Researcher: The target is a tail assembly protein, or possibly one domain of it: MSVVVIQSNNIIPIDFGQFELQFQISDDNLVKREEHLNAVMDVGDKAKELKDSESLPLVKEVCQKAFDDLFGPEAFEKVYALSGNSAMETASMLLQALNGVIIEYRKRVEASNDSFTKYLK

The starting binder is this nanobody, numbered sequentially along its chain: QVKLEESGGGLVQAGGSLRLSCAASGSVSSIKSQGWFRQAPGKEREFVADIYMKSGSTYYADSVKGRFTIYRDNYKNTVYLQMNSLKPEDTAVYYCNARLPGSDEDYWGQGTQVTVSS

Folding the sequences together gives this model.
């Protein structure tokens, strides 16, 4: 008799209302999520010091890099269009997505740890 | 307190290169970001490039992307701006800027002139 190992669901869906993006859970993507979260926070801080004509392109660029890196090409364009072509609204939606992903991931880790501890008793 | 000293400006022909340096002294461990602005005669000061010390994130104005590179030498507390493929419209006084945590603490250098001739 072989021992069967069941793979966990490694996808966290992110609901934007009109469409869904999927976050692939992996060590690489979790690190990338953290790096992009920091970049969005930094550009938001920088934007406060610049004129709109200088800051909005920077915010847009940072958001585009994050969405496309984590969710594939065209992801940014879909979210940007949904936002009404607003770099700042897109950044807000990105922050909500990145924070929501880590909350859900931690819930899944806690559930796995509880099951693991149960078997070791 | 932070004190900034720019260097590396000068006269260069179009298509040429220059590297600006901004050496920071004083409370340098407190610097959140350091970068460059420029001001041409009769124009408002405009953003050029910036680097965040903790994350290493870099930002560039659209007018300089692909031509200018900002980077840091951690040993010298110095930020550099490598300017390639220079154009006459890059002619300006370039100012180093450093920002510290907290509300709006900005430090500025005295500026260095960059002149690009055709």
């Amino acid at each position: 008799m072989s021992v069967v190992v069941i793979q966990s669901n490694n996808i966290i869906p992110i609901d934007f209302g009109q469409f869904e993006l999927q976050f692939q859970i992996s060590d690489d993507n979790l690190v990338k999520r953290e790096e992009h979260l920091n970049a969005v926070m930094d550009v938001g801080d920088k934007a406060k010091e610049l004129k709109d004509s200088e800051s909005l392109p920077l915010v847009k660029e940072v958001c585009q890099k994050a969405f496309d890196d984590l969710f594939g090409p065209e992801a940014f364009e879909k979210v940007y269009a949904l936002s009404g072509n607003s770099a700042m609204e897109t950044a807000s939606m990105l922050l909500q997505a990145l924070n929501g992903v880590i909350i859900e991931y931690r819930k899944r880790v806690e559930a796995s740890n509880d099951s693991f501890t149960k078997y070791l008793k | 307190q932070v004190k900034l000293e720019e260097s590396g400006g000068g006269l260069v022909q179009a298509g040429g290169s220059l590297r600006l340096s901004c050496a920071a002294s004083g409370s340098v461990s407190s610097i959140k970001s350091q970068g460059w602005f420029r001001q041409a005669p009769g124009k408002e000061r405009e953003f050029v490039a910036d680097i965040y010390m903790k994350s290493g994130s870099t930002y560039y104005a659209d007018s300089v992307k692909g031509r200018f590179t900002i980077y840091r030498d951690n040993y010298k507390n110095t930020v550099y701006l490598q300017m390639n493929s220079l154009k006459p419209e890059d002619t300006a006084v370039y100012y180093c800027n450093a920002r510290l945590p907290g509300s709006d603490e900005d430090y500025w250098g005295q500026g260095t002139q960059v002149t690009v001739s055709s």

Modeller: All the structures and binding effects here are computed predictions, not measurements.

Researcher: The binder's Tyr52, in CDR2, lies against target Asp42 and Lys46, hydrogen-bonding to their backbone and to Asp45. What happens to binding with Tyr52→Leu?

Modeller: Predicted binding gets much weaker, and no reliable pose emerges. Leucine has neither the flat ring nor the hydroxyl, so it probably loses both fit and hydrogen bonds. The starting design stays.

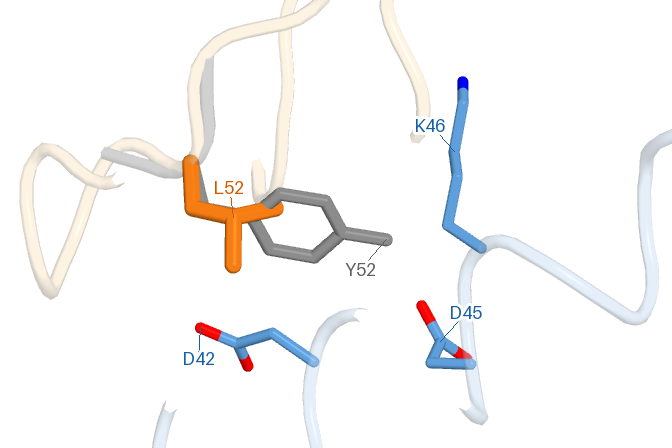
Tyr52→Leu is overlaid on the earlier pose, with the old side chain gray, the new one orange, and target Asp42, Asp45 and Lys46 blue. Each close-up shows one of several predicted models, with close polar atoms joined by dashes; the discussion ignores those that don't recur across predictions.

Researcher: Also in CDR2, Asp50 rests against target Lys46 and forms a salt bridge with it. Would Asp50→Gly hurt?

Modeller: Yes, it's predicted to hurt badly, leaving the placement uncertain. Removing the side chain likely leaves that lysine without its charge partner.

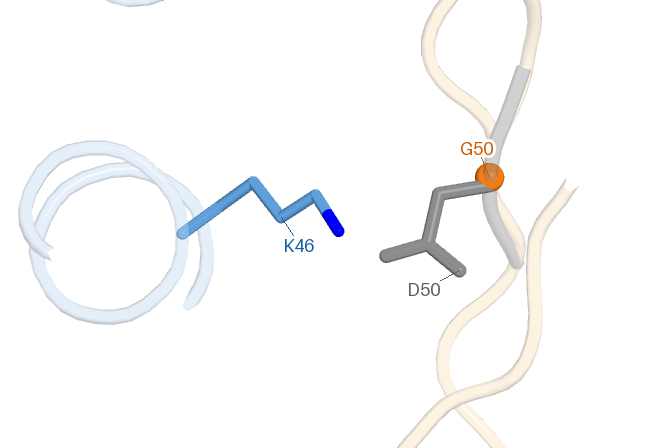
Asp50→Gly is overlaid on the earlier pose beside target Lys46.

Researcher: In CDR3, Arg99 leans on target Glu49 and salt-bridges to it. Does Arg99→Ile make the binder stick better?

Modeller: No, modelled binding is far worse, with no dependable pose. A short, branched hydrocarbon presumably cannot replace arginine's reach and positive charge.

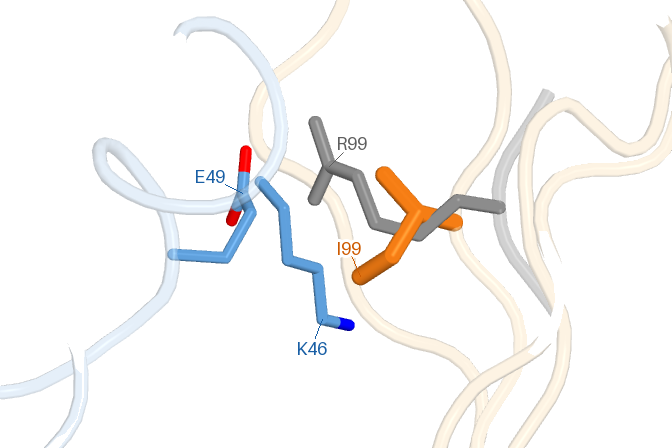
Arg99→Ile is shown with target Lys46 and Glu49.

Researcher: Tyr59, in CDR2, covers target Val43, Leu58 and Val62 and hydrogen-bonds to the backbone of Ala39 and Val43. What if we combine Tyr59→Trp with Asp50→Glu, at the partner of target Lys46?

Modeller: Predicted binding is roughly unchanged, so we keep the starting design. Glu50 holds the salt bridge but sits near the like-charged target Glu49, while Trp59 meets target Val43, Lys46 and Leu58. The binder shifts, gaining contact with target Asn38 and Asp45 but losing framework contacts, including Phe37 with target Leu50 and Glu44 with target Lys51. Gains and losses may cancel.

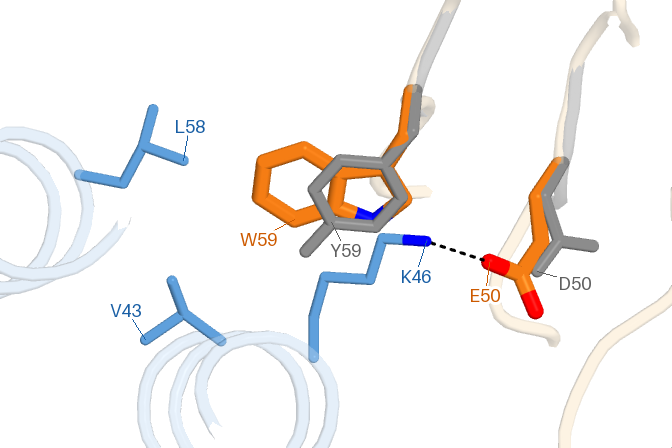
Tyr59→Trp and Asp50→Glu are shown near target Val43, Lys46 and Leu58, with the old binder overlaid on the new pose.

Researcher: Lys32, in CDR1, forms a salt bridge with target Asp45. Would Lys32→Asn hurt?

Modeller: Yes, severely in the prediction, and the pose becomes unreliable. Asparagine is neutral and shorter, so losing the bridge is the likely cause.

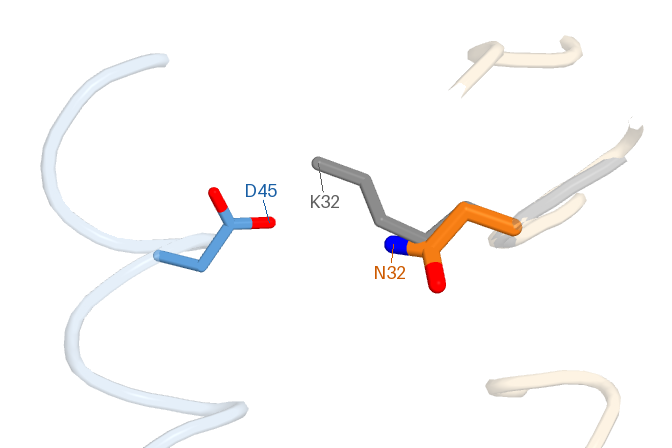
Lys32→Asn is overlaid on the earlier pose beside target Asp45.

Researcher: Back to Tyr59, over the target's Val43, Leu58 and Val62. Does Tyr59→Glu improve binding?

Modeller: No, predicted binding falls steeply, without a trustworthy pose. Putting a charge against that hydrophobic patch is probably costly, especially with target acids nearby.

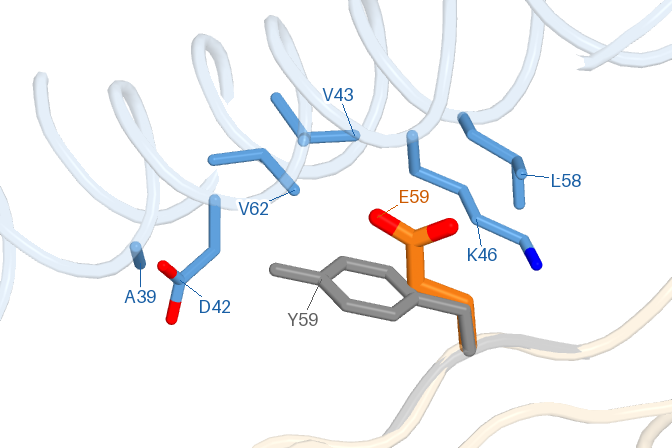
Tyr59→Glu is overlaid on the earlier pose among target Ala39, Asp42, Val43, Lys46, Leu58 and Val62.

Researcher: Tyr52 bonds to target Asp42, Asp45 and Lys46, and Arg99 pairs with target Glu49. What happens with Tyr52→Phe plus Arg99→Lys?

Modeller: Binding is expected to weaken, and the complex can't be placed with confidence. The ring and charge survive, so the missing hydroxyl or guanidinium group may matter, but this trial can't separate them.

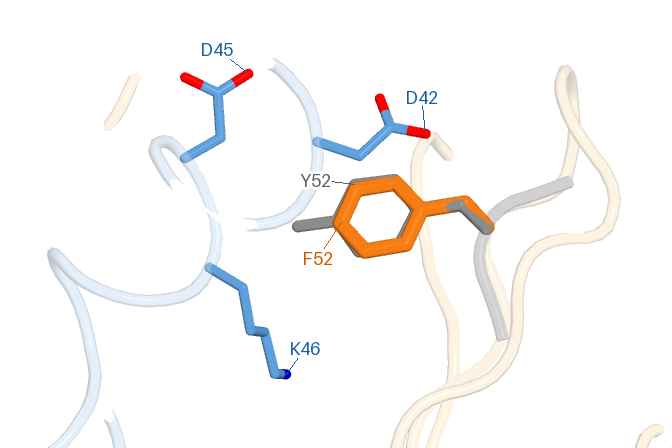
Tyr52→Phe is shown with target Asp42, Asp45 and Lys46.

Researcher: Ser57, in CDR2, only brushes target Ala39 and Asp42. Would Ser57→Ala hurt?

Modeller: Yes, it's predicted to hurt, and the pose is uncertain. Such faint contacts don't explain that well, though a polar group may be useful beside the aspartate.

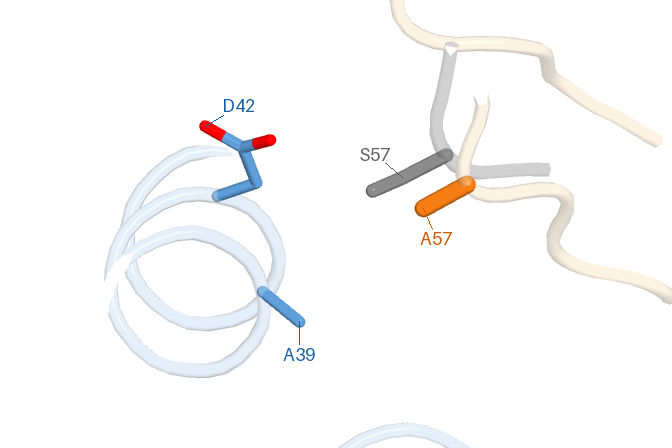
Ser57→Ala is shown with target Ala39 and Asp42.

Researcher: Ser55, in CDR2, hydrogen-bonds to target Asp42, which Tyr52 also touches, along with target Asp45 and Lys46. Does Tyr52→Arg with Ser55→Asp make the binder stick better?

Modeller: No, computed binding is much worse, with no convincing pose. Asp55 could repel target Asp42, and arginine may not fit the tyrosine's site. Either or both could be responsible.

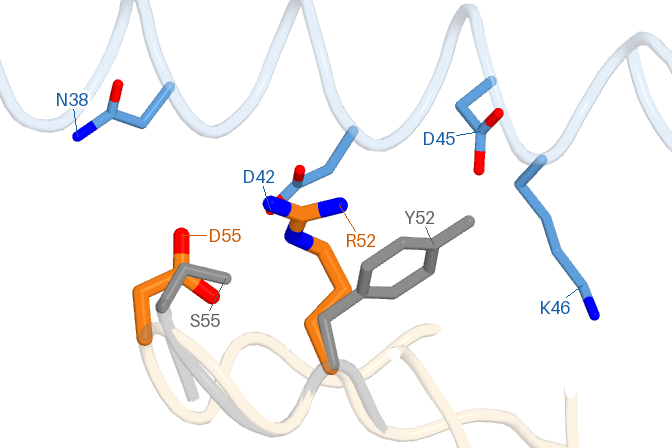
Tyr52→Arg and Ser55→Asp are overlaid on the earlier pose near target Asn38, Asp42, Asp45 and Lys46.

Researcher: What happens with Lys32→Arg, at the salt bridge to target Asp45?

Modeller: Predicted binding gets weaker. Arg32 keeps the bridge, but the binder's framework Phe47 loses contact with target Lys46. Charge alone seems insufficient, and the bulkier tip may disturb the fit. The starting design is still the best design so far.

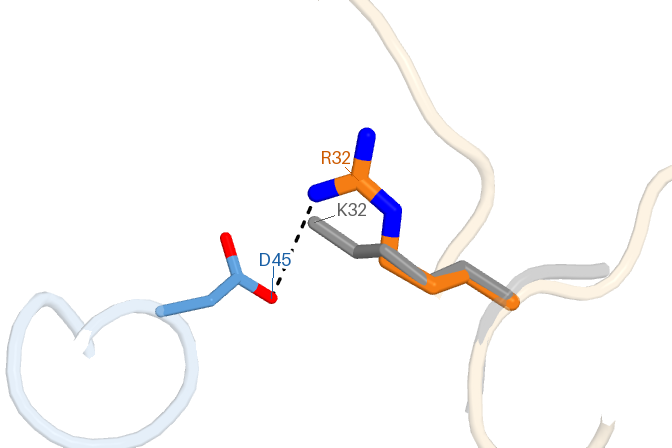
Lys32→Arg is shown with target Asp45.

Researcher: Ser33, in CDR1, has no consistent contact with the target. Would Ser33→Asn hurt?

Modeller: No, it should actually help, and this becomes the best design so far. Asn33 just grazes target Asp45, Lys46 and Glu49. A slightly longer polar side chain may suit that charged surface, but the contacts are too light to explain the gain firmly.

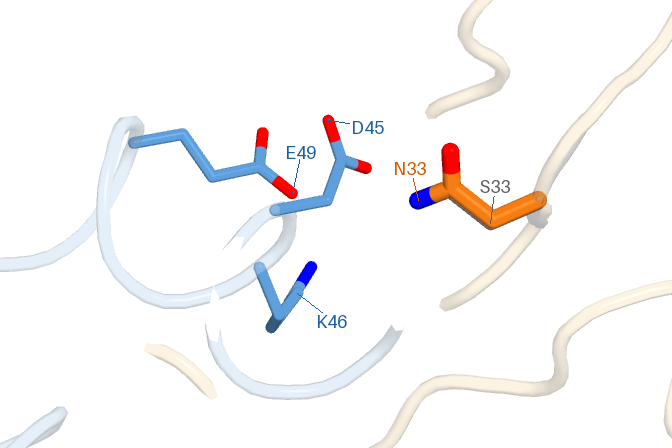
Ser33→Asn is shown with target Asp45, Lys46 and Glu49.

Researcher: In this design, Asp50 pairs with target Lys46 but lies near Glu49. Tyr59 touches target Asp42, Val43, Leu58 and Val62 and bonds to the Ala39 backbone. Does Asp50→Ala with Tyr59→Asp improve binding?

Modeller: No, it's predicted to be far worse, with no reliable placement. The pair removes a salt bridge and puts an acid on the hydrophobic patch. Both resemble earlier damaging edits, so both may contribute.

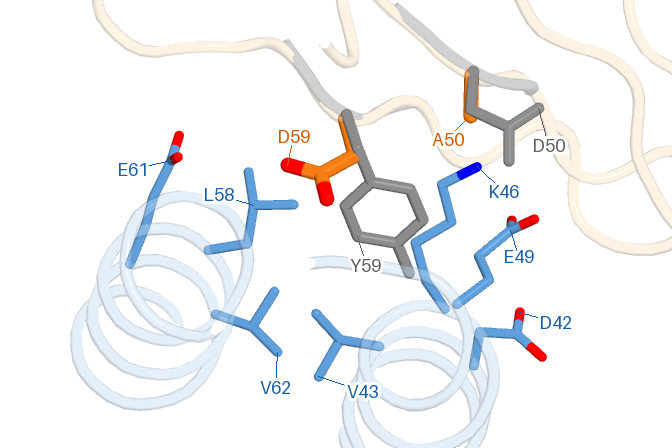
Asp50→Ala and Tyr59→Asp are overlaid on the earlier pose near target Asp42, Val43, Lys46, Glu49, Leu58, Glu61 and Val62.

Researcher: Ser57 still only skims target Ala39 and Asp42. What happens with Ser57→Asn?

Modeller: Predicted binding improves. Asn57 settles against target Ala39 and hydrogen-bonds to Asp42, so the amide seems to reach where serine falls short. The best design so far now carries Asn33 and Asn57.

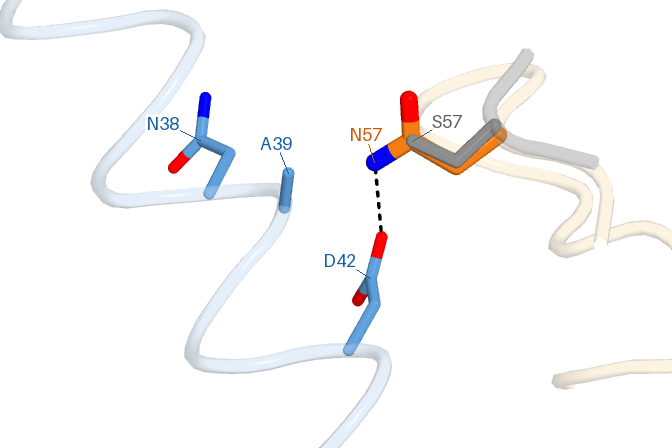
Ser57→Asn is shown with target Asn38, Ala39 and Asp42.

Researcher: Asp50 sits between its partner, target Lys46, and the like-charged target Glu49. Would Asp50→Lys hurt?

Modeller: Yes, the predicted loss is large, and no pose is credible. Any attraction to Glu49 is apparently outweighed by turning the Lys46 salt bridge into a repulsion.

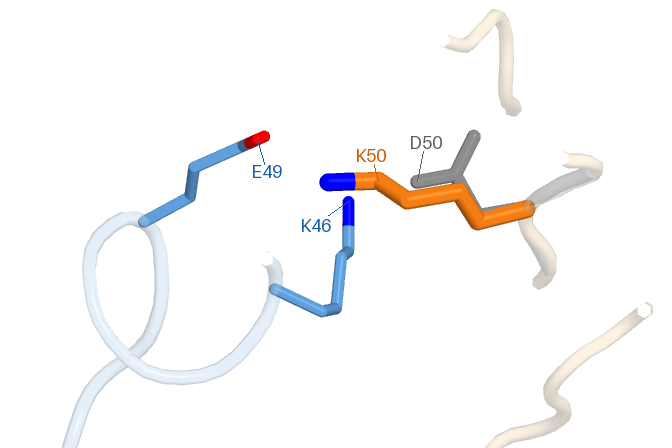
Asp50→Lys is overlaid on the earlier pose near target Lys46 and Glu49.

Researcher: Tyr52 now lies against and hydrogen-bonds with target Asp42, Asp45 and Lys46. Does Tyr52→His make the binder stick better?

Modeller: No, modelled binding is much worse. His52 touches only target Asp42, and a new contact between binder Phe47 and target Glu54 doesn't compensate. The smaller ring probably can't span the site as tyrosine does.

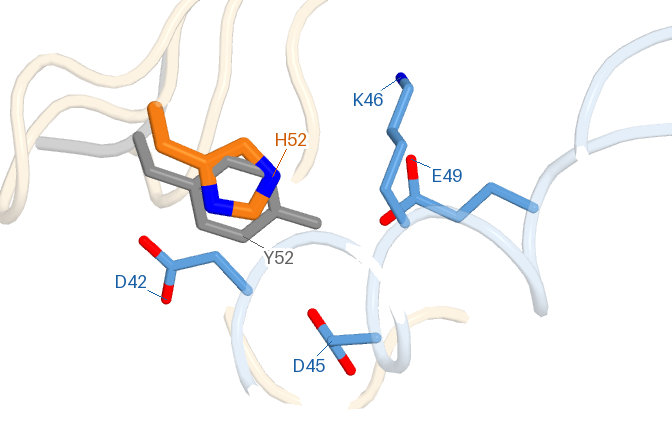
Tyr52→His is shown with target Asp42, Asp45, Lys46 and Glu49.

Researcher: Tyr59 currently rests on target Asp42, Val43 and Leu58 and bonds to the Ala39 backbone. What happens with Tyr59→His?

Modeller: Binding is predicted to improve, so His59 joins the best design so far. It rests on the same residues without the hydrogen bond. That suggests the ring matters more than the hydroxyl here, though the contacts don't show why histidine does better.

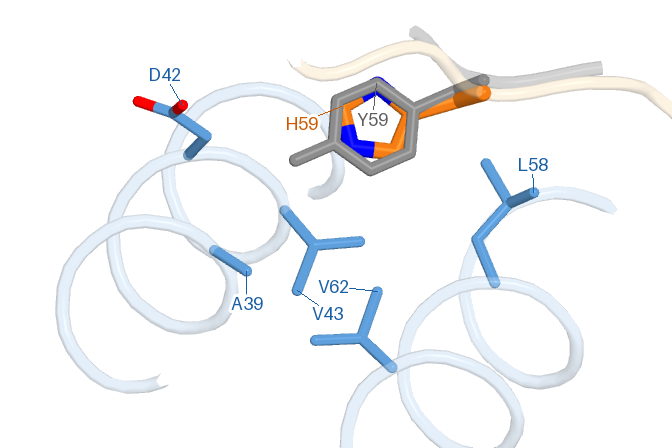
Tyr59→His is shown with target Ala39, Asp42, Val43, Leu58 and Val62.

Researcher: Asn57 touches target Ala39 and hydrogen-bonds to Asp42. Would Asn57→Met hurt?

Modeller: Yes, it's predicted to hurt a great deal. Met57 lies against target Asp42 and Val43 without that bond, and the binder shifts. Its Lys54 and Ser55 gain contacts, but its framework loses those from Phe37 to target Leu50, Glu44 to Lys51, and Phe47 to Lys46. A similar shift is tolerated with Glu50 and Trp59, so the missing polar group may matter more, as alanine also suggests. Asn57 stays.

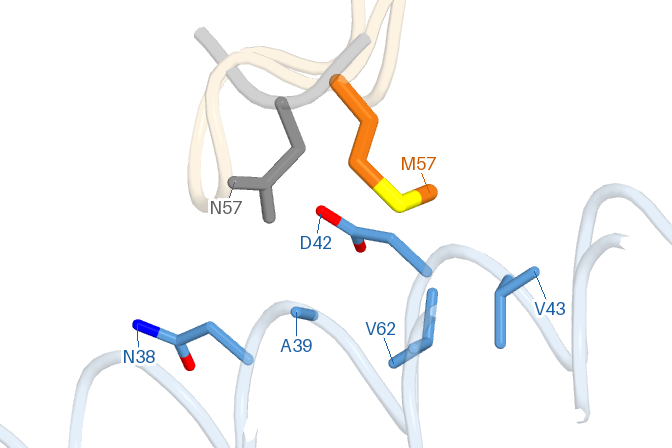
Asn57→Met is shown with target Asn38, Ala39, Asp42, Val43 and Val62.

Researcher: His59 rests on target Asp42, Val43 and Leu58, while Asp106, in CDR3, sits near the like-charged target Glu49. Does His59→Phe with Asp106→Ser improve binding?

Modeller: Yes, predicted binding improves, and both edits are kept. Phe59 retains histidine's contacts and adds target Val62, while Ser106 makes no lasting contact. Fuller hydrophobic coverage and relief of repulsion are both plausible, but neither edit is tested alone.

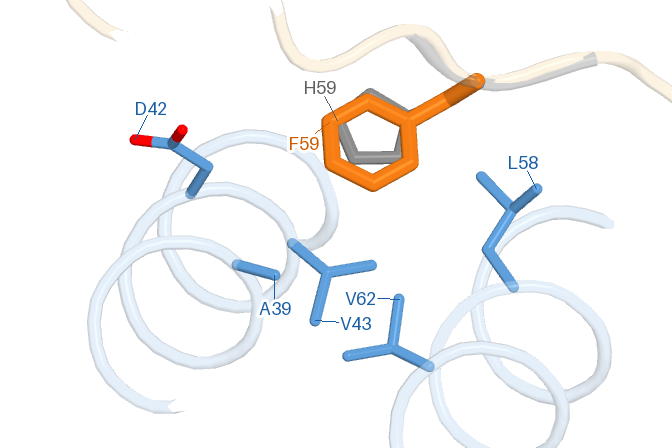
His59→Phe is shown with target Ala39, Asp42, Val43, Leu58 and Val62.

Researcher: Which design is best overall?

Modeller: That one, which differs from the start by Ser33→Asn, Ser57→Asn, Tyr59→Phe and Asp106→Ser. It is predicted to bind far better than the starting design, with a confidently modelled interface: QVKLEESGGGLVQAGGSLRLSCAASGSVSSIKNQGWFRQAPGKEREFVADIYMKSGNTFYADSVKGRFTIYRDNYKNTVYLQMNSLKPEDTAVYYCNARLPGSDESYWGQGTQVTVSS

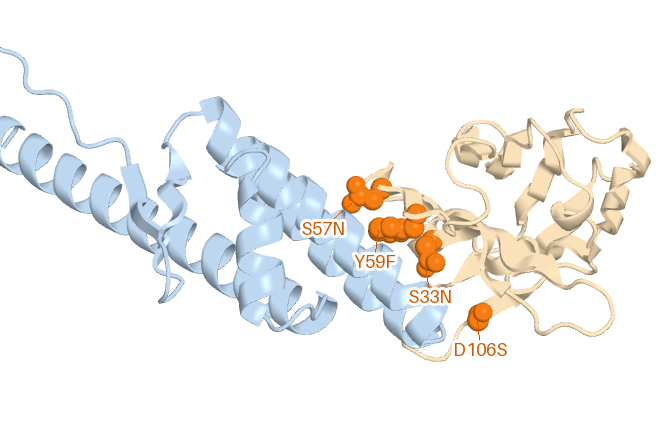
The whole final complex is shown with the target pale blue, the binder pale orange, and side chains that differ from the start as orange spheres.

Researcher: What does this target want from a binder?

Modeller: The predictions favor matching the charges along its helical face: binder Lys32 for target Asp45, an acid at binder position 50 for target Lys46, and binder Arg99 for target Glu49, reaching Asp45 too in the final design. They favor tyrosine at binder position 52, where ring and hydroxyl together span target Asp42, Asp45 and Lys46.

Binder position 59 suits an aromatic ring over target Val43, Leu58 and Val62, with no hydroxyl needed. Small polar residues suit the edges, with Ser55 and Asn57 bonding to target Asp42, and Asn33 near the charged cluster. A neutral residue at 106 may help, though that rests on a paired edit.

The framework also contributes, although no trial edits it. Binder Phe37 and Phe47 cover target Leu50, Phe47 also reaches Leu58, and binder Glu44 and Lys65 pair with target Lys51 and Glu61.

On the binder, the predictions argue against removing or reversing the charge at 50, neutralizing 32 or 99, replacing Tyr52, putting an acid at 59, or making 57 nonpolar. Even an edit that preserves charge, such as Lys32→Arg, can cost predicted binding.